Let's begin with the surface that the binder covered on our target, an acyl-CoA thioester hydrolase from Eubacteriales. It offered a strand with an exposed backbone edge, a loop at the end of that strand, and a neighbouring helix.

The target's sequence was: MAAITDCEHLVQYYETDQMGVVHHSNYIRWFEEARTQLFEELGLGYKGMEEMGIISPVVGLTAKYKTMAKYCDTVVIRAEITRYTGVRFDIKYTIFDKETEQVRCTGTSEHCFINREGKVISMQKEKPVEHARFDELVNGKKG

The starting design, a 73-residue minibinder, was: GSRVLFEEIKRALENGEPVNYKITTRDAEEAARIFDDYMEDAQRFQELFEGEVRLRFKDGEYTVTLKAEPRNN

Here is the predicted structure of the unmutated complex.
């Protein structure tokens, strides 16, 4: 399967200002929700990885606004892994309105893998089965 | 200090001027606040500017960047 997911989210009142416009900080939370869903779908969920002593912190983040989302809108957060090396991975995000498909926000995140001591690790070395699957999903068509 | 800087950024955007601003800190909470403030400015002026906000962590330092360019050059 492709390393991409669509995460649906109904905008909540507490996510908006007095005018019903989504507070900018929620877009970053929505990136995280979609990223979490993507990894769960790939069988590489954060809970399982954490139990194995592997954490994937964000080391880079960008966001670019296009249009405003409002209370009662349903948005789709599309998250796609665009790069995987076994030491790093990058994700591209697009948030768009479910009904109109108007783009609300785009962004990227960059990640590394670390152990509990905070040292960068290689998934190829530490988790070869998971690495092979991750690598195939992202890089297998480039062969 | 940094509050005066944010007011200068708002004034530049209100005047239609492009911005390219960068702050580095070792304080994660300060970096998060700066990121949020830059995101608010980018959202406020999004009809007139294409703005991109970036947060990066490298070598124990957080770098937060706001780049906003007028739309349609």
């Amino acid at each position: 399967m492709a390393a991409i997911t669509d995460c649906e989210h109904l905008v909540q009142y507490y996510e908006t200002d007095q005018m019903g416009v989504v507070h900018h900080s929620n877009y970053i939370r929505w990136f995280e929700e979609a990223r979490t869903q993507l990894f769960e779908e790939l069988g590489l969920g954060y809970k399982g990885m954490e139990e194995m002593g592997i954490i994937s912190p964000v080391v880079g983040l960008t966001a670019k606004y296009k249009t405003m989302a409002k209370y009662c809108d349903t948005v789709v957060i599309r998250a796609e892994i665009t790069r995987y090396t076994g030491v790093r991975f990058d994700i591209k995000y697009t948030i768009f309105d479910k009904e109109t498909e108007q783009v609300r926000c785009t962004g990227t995140s960059e990640h590394c893998f670390i152990n509990r001591e905070g040292k960068v690790i290689s998934m190829q070395k530490e988790k070869p089965v998971e690495h092979a699957r991750f690598d195939e999903l992202v890089n297998g068509k480039k062969g | 200090g940094s509050r005066v800087l944010f007011e200068e950024i708002k004034r530049a955007l209100e005047n239609g001027e492009p911005v390219n601003y960068k702050i580095t800190t070792r304080d994660a909470e300060e970096a998060a606040r700066i990121f949020d403030d830059y995101m608010e400015d980018a959202q406020r002026f999004q009809e007139l500017f294409e703005g991109e906000v970036r947060l990066r962590f490298k070598d124990g330092e957080y770098t937060v960047t706001l780049k906003a360019e007028p739309r349609n050059n």

Every structure and every effect on binding here was computed by a predictive model, and none was measured.

At the outset, the binder's second strand paired with that exposed edge, its V53, L55 and F57 making backbone hydrogen bonds to target A63, L61 and V59. Its second helix lay across target H24, I28 and Y65. Each round modified the best design so far, which I'll call the parent.

## Round 1: M39S

M39S was predicted to be very helpful, and the variant became the parent. In the binder's second helix, methionine had rested against target H24, I28, A63 and Y65. Serine reached only H24 and Y65, but added a hydrogen bond to the tyrosine. One plausible reading is that this spot was cramped, and a small polar side chain let the helix settle.

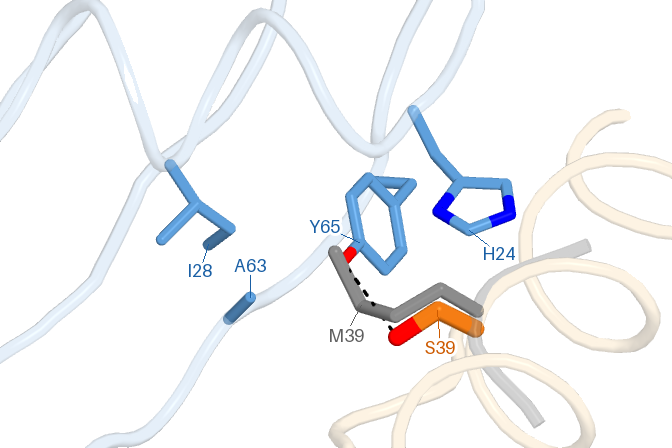
M39S beside target H24, I28, A63 and Y65, with the old side chain gray, the new one orange and target residues blue. Throughout, dashed lines are the polar contacts of just the one model drawn; the text counts only contacts that most of the models share.

## Round 2: E40S+V53T+F57M+R71W

E40S+V53T+F57M+R71W was expected to reduce affinity and was dropped. Binder positions 53 and 57 kept their strand pairing, position 40 still grazed target H24, and W71, in a loop, leaned on target K66. Binder D36 gained a hydrogen bond to target H24, while binder E50 lost its salt bridge to target K64. No single substitution could be blamed.

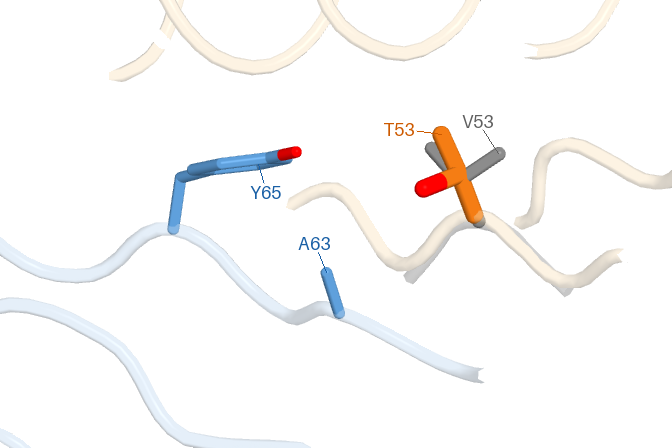
V53T with target A63 and Y65.

## Round 3: E52D

The prediction for E52D was harmful, so the parent stayed. On the binder's pairing strand, glutamate had lain across target T62 and K64, whereas aspartate touched only K64. Binder E50 also lost its bridge to that lysine, and binder R56 came near the like-charged target R88. Since the substitution preserved charge, the shorter reach probably mattered.

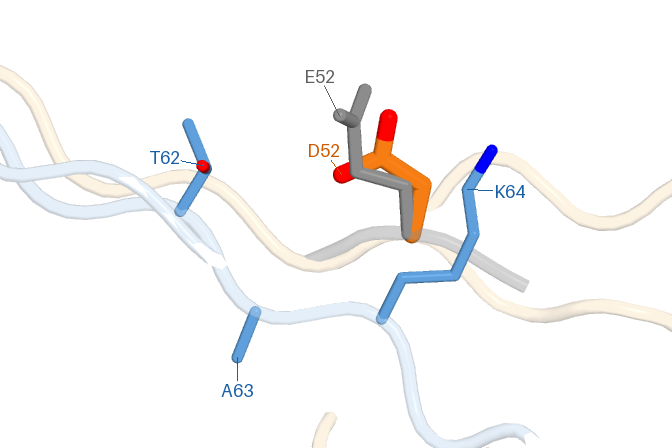
E52D alongside target T62, A63 and K64.

## Round 4: Y21T+Q43H

Y21T+Q43H was expected to enhance affinity, and both substitutions were carried forward. In the binder's helix, histidine kept glutamine's hydrogen bond to the backbone of target V22. It gave up the bond to target H24 but still lay against that residue, and now against Y65 and M68 too. Binder D36 and Q46 gained hydrogen bonds to target H24 and M68, respectively.

A ring that can both pack and hydrogen-bond seems well suited to this partly aromatic patch. Binder position 21, in the first strand, made no lasting contact, so H43 was the likelier contributor, although it was never tested alone.

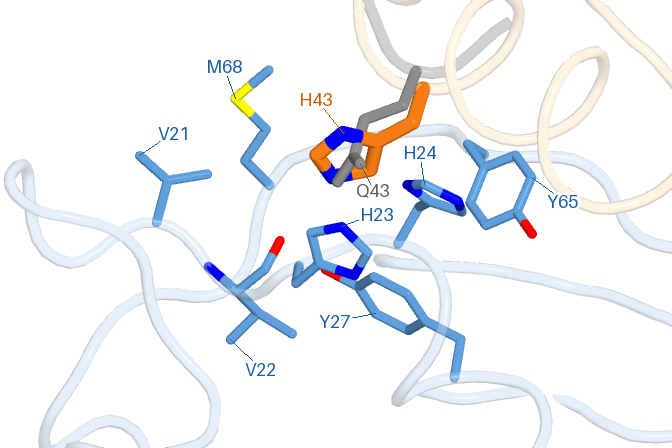
Q43H among target V22, H24, Y27, Y65 and M68.

## Round 5: F57L

F57L was predicted to be harmless, but offered no gain and was not kept. Leucine preserved the binder strand's backbone bond to target V59 and added some packing there. Backbone pairing does not require an aromatic ring, which may explain the tolerance.

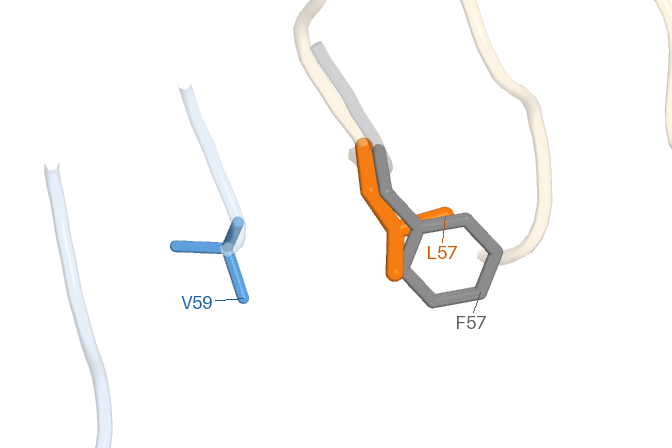
F57L next to target V59.

## Round 6: E50D+V53I

Expected affinity hardly moved with E50D+V53I, and the parent remained. On the binder's strand, D50 bridged to target K64 as well as K66, and I53 reached target Y65. Meanwhile, binder D36 and S39 lost their hydrogen bonds to target H24 and Y65. Gains along the strand may have offset losses along the helix.

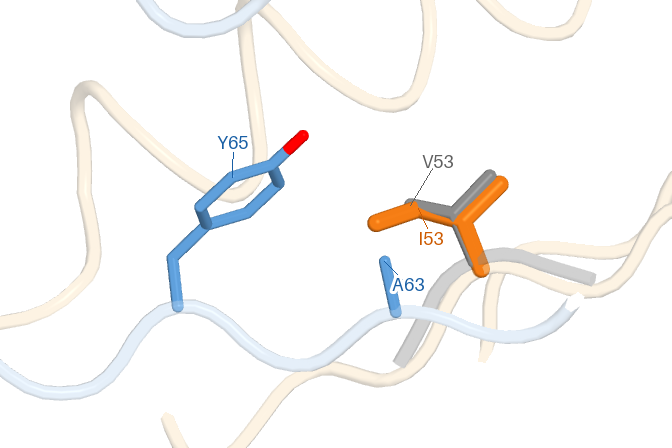
V53I with target A63 and Y65.

## Round 7: F35R+S39K

F35R+S39K was predicted to be severely harmful and was discarded. Binder F35 had covered target I28 and L61, and binder S39 had sat against target H24 and Y65. Neither replacement held a stable contact, and the binder adopted a different pose. Long, charged side chains are costly to bury, which probably disrupted this face of the helix, though their separate effects stayed unknown.

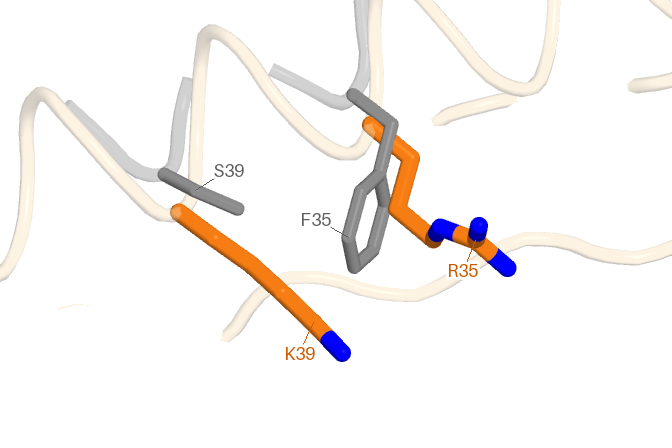
S39K and F35R, with the old binder overlaid on the new pose and no target residue near enough to draw.

## Round 8: D41A+L48K+E50D+G51A

Predicted to be helpful, D41A+L48K+E50D+G51A gave us a new parent. Binder position 50 switched its salt bridge from target K66 to K64, and A51 only brushed the target strand, as glycine had. Helix positions 41 and 48 stayed off the interface. These contacts did not really explain the gain. Notice that binder S39 lost its hydrogen bond to target Y65, suggesting that serine's small size mattered more than that bond.

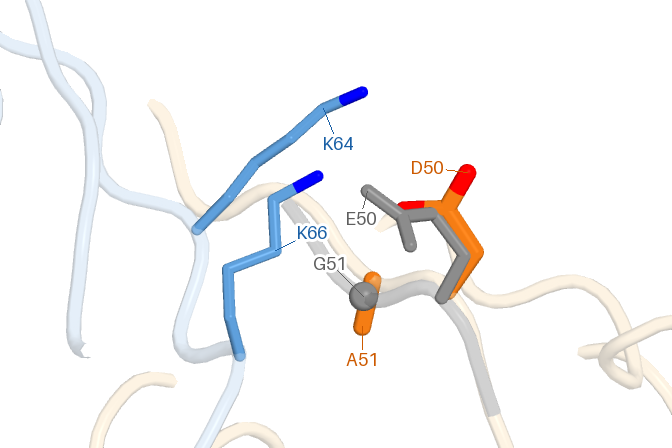
G51A and E50D near target K64 and K66.

## Round 9: F57L

On this parent, F57L again left predicted affinity about the same and was set aside. The backbone bond to target V59 persisted, this time without the extra packing.

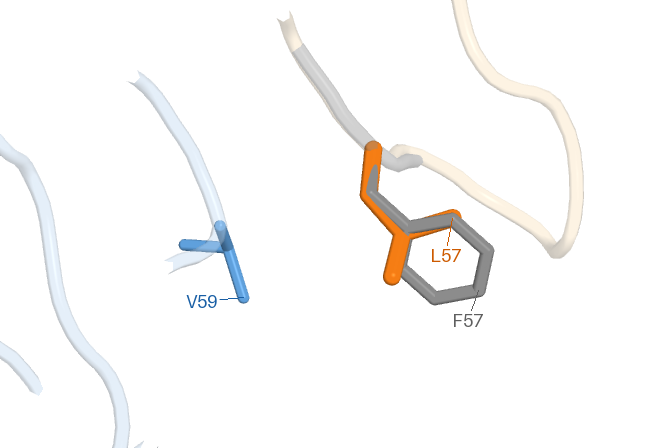
F57L beside target V59.

## Round 10: Q46E+R54T

Lower affinity was expected from Q46E+R54T, so it went no further. Binder Q46 had stretched from the helix along target Y65 through M68, hydrogen-bonding to the backbone of T67 and M68. Glutamate lost both bonds and touched only K66 and M68. Unlike glutamine, its charged side chain cannot donate a hydrogen bond, which could explain the decline. Binder T54 retained the contact with target T62, but may also have contributed.

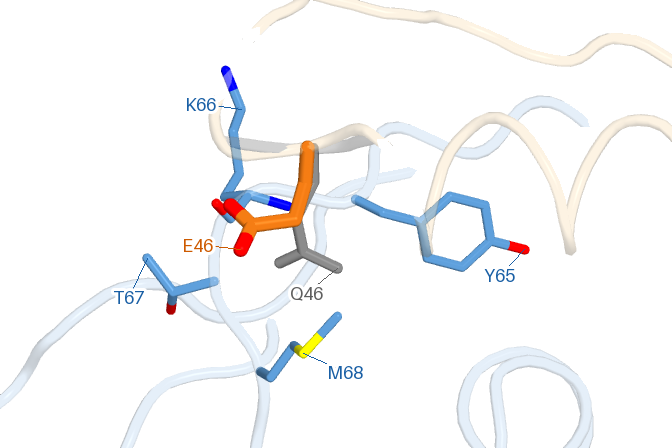
Q46E with target Y65, K66, T67 and M68.

## Round 11: K10L+K67E

K10L+K67E came out as neutral in the prediction, leaving the parent in place. These positions, in the binder's first helix and third strand, had no persistent target contact before or after. Binder D36 lost a backbone hydrogen bond to target H24 at no apparent cost.

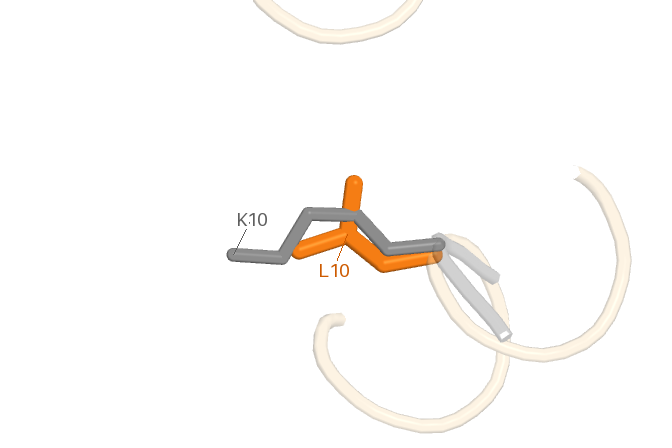
K10L, with no target residue close enough to show.

## Round 12: E30R+T65S

E30R+T65S was likewise predicted to be harmless and was not retained. Neither binder site, in the second helix and third strand, engaged the target. Binder R71 approached the like-charged target K66 without an evident penalty.

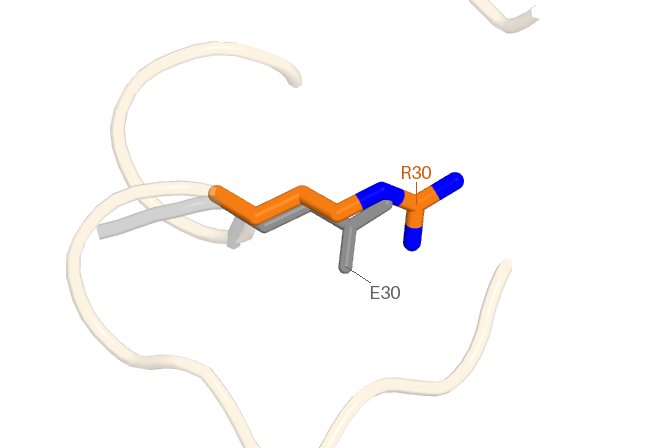
E30R, with no target residue within drawing range.

## Round 13: H43M+F57M

H43M+F57M was expected to reduce affinity, and the parent stood. Both binder methionines added packing, M43 against target Y27 and M57 against target V59. However, position 43 lost its hydrogen bond to the backbone of target V22. I would infer that greasy contact was a poor replacement for that polar anchor, though the two substitutions were not separated.

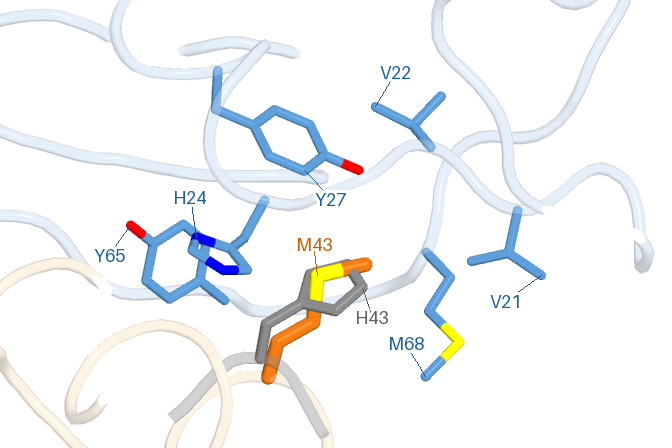
H43M amid target V21, V22, H24, Y27, Y65 and M68.

## Round 14: E40F+A42Q+E52M+L55Y

Together, E40F+A42Q+E52M+L55Y were predicted to be harmful, and none was kept. Binder Q42 gained a hydrogen bond to the backbone of target Y65, and binder Y55 added packing against target L61. Binder F40 and M52 kept their predecessors' contacts, but D50 lost its salt bridge to target K64. Removing negative charge beside that lysine may have outweighed the additions.

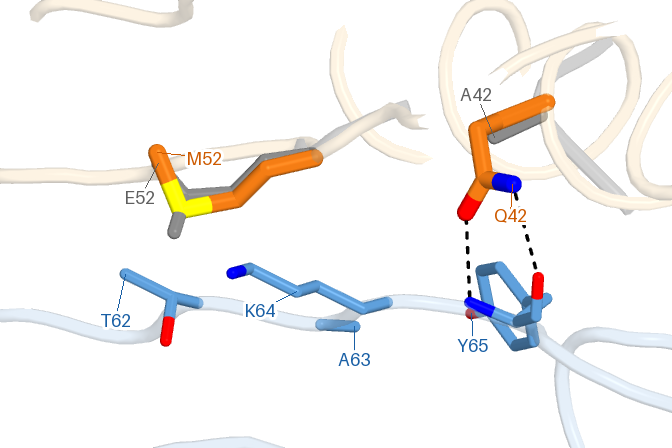
E52M and A42Q along target T62, A63, K64 and Y65.

## Round 15: Q46F+E52F+F57M+R71Y

Predicted affinity fell with Q46F+E52F+F57M+R71Y, which was also dropped. Binder F46 still lay on the target loop but could not hydrogen-bond to the backbone of T67 and M68, echoing round 10. Binder H43 lost its bond to target V22 as well. The binder's strand kept its contacts at 52 and 57, while Y71 lost touch with the target. The missing hydrogen bonds offered the simplest explanation.

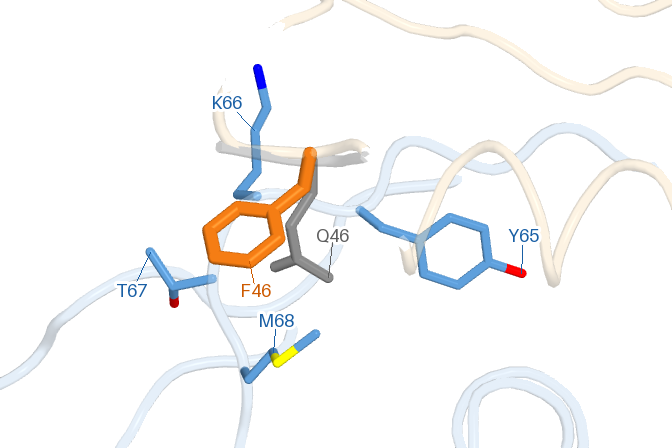
Q46F beside target Y65, K66, T67 and M68.

## Round 16: I34A

I34A was predicted to be harmless, without displacing the parent. Although next to F35 in the binder's helix, neither side chain engaged the target. The bond from binder S39 to target Y65 returned, and binder R71 neared target K66, with no clear net effect.

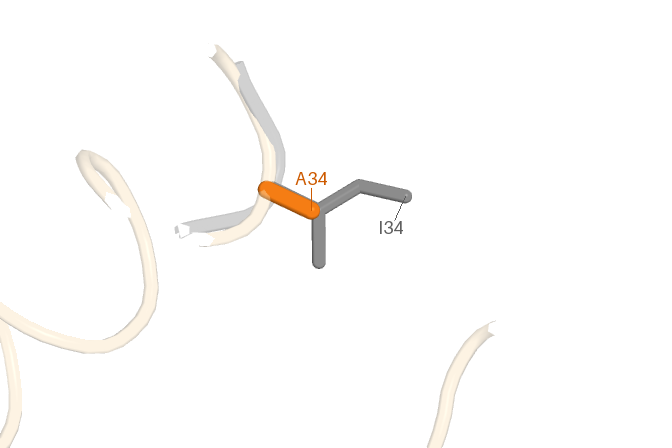
I34A, with no target residue near enough to appear.

## Round 17: F57L+K67E

F57L+K67E made little difference to expected affinity and was not adopted. Binder L57 maintained the backbone pairing with target V59, and binder E67 stayed clear of the interface, consistent with their earlier appearances.

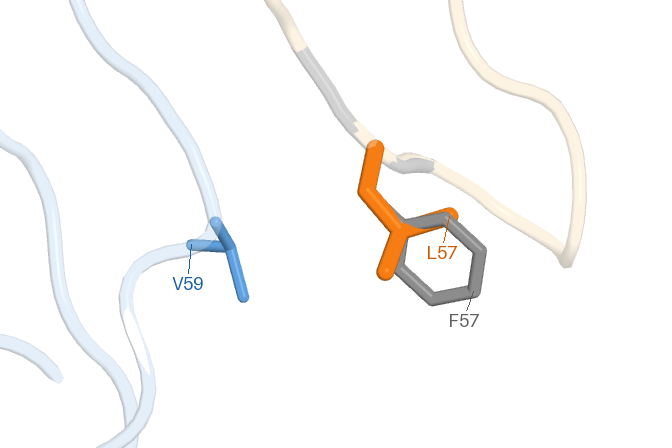
F57L with target V59.

## What this target wants

The best design was the one from round 8, carrying Y21T+M39S+D41A+Q43H+L48K+E50D+G51A. It was predicted to bind far better than the start, with a confidently modelled interface.

Its sequence was: GSRVLFEEIKRALENGEPVNTKITTRDAEEAARIFDDYSEAAHRFQEKFDAEVRLRFKDGEYTVTLKAEPRNN

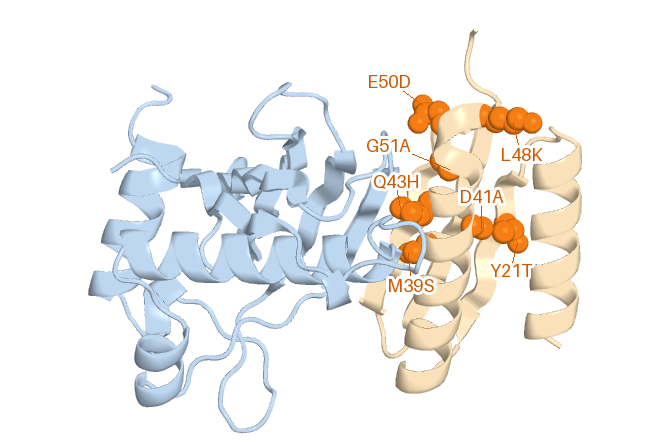
The final complex, with the target pale blue, the binder pale orange and side chains that differ from the start as orange spheres.

So what should you take away? The predictions favored a binder strand paired through positions 53, 55 and 57 with the target's exposed edge. Position 57 accepted phenylalanine or leucine, while methionine appeared there only in combinations that fared worse. Near target K64, the favored design had acidic residues at binder 50 and 52, with glutamate preferred to aspartate at 52.

Along the binder's helix, the predictions favored hydrophobic F35 over target I28 and L61, a small serine at 39, and side chains that both packed and hydrogen-bonded to target backbone, namely H43 and Q46. They argued against long, positive side chains at 35 and 39 together, and against trading those hydrogen bonds for hydrophobic bulk. On this surface, the kind of contact appeared to matter more than the amount.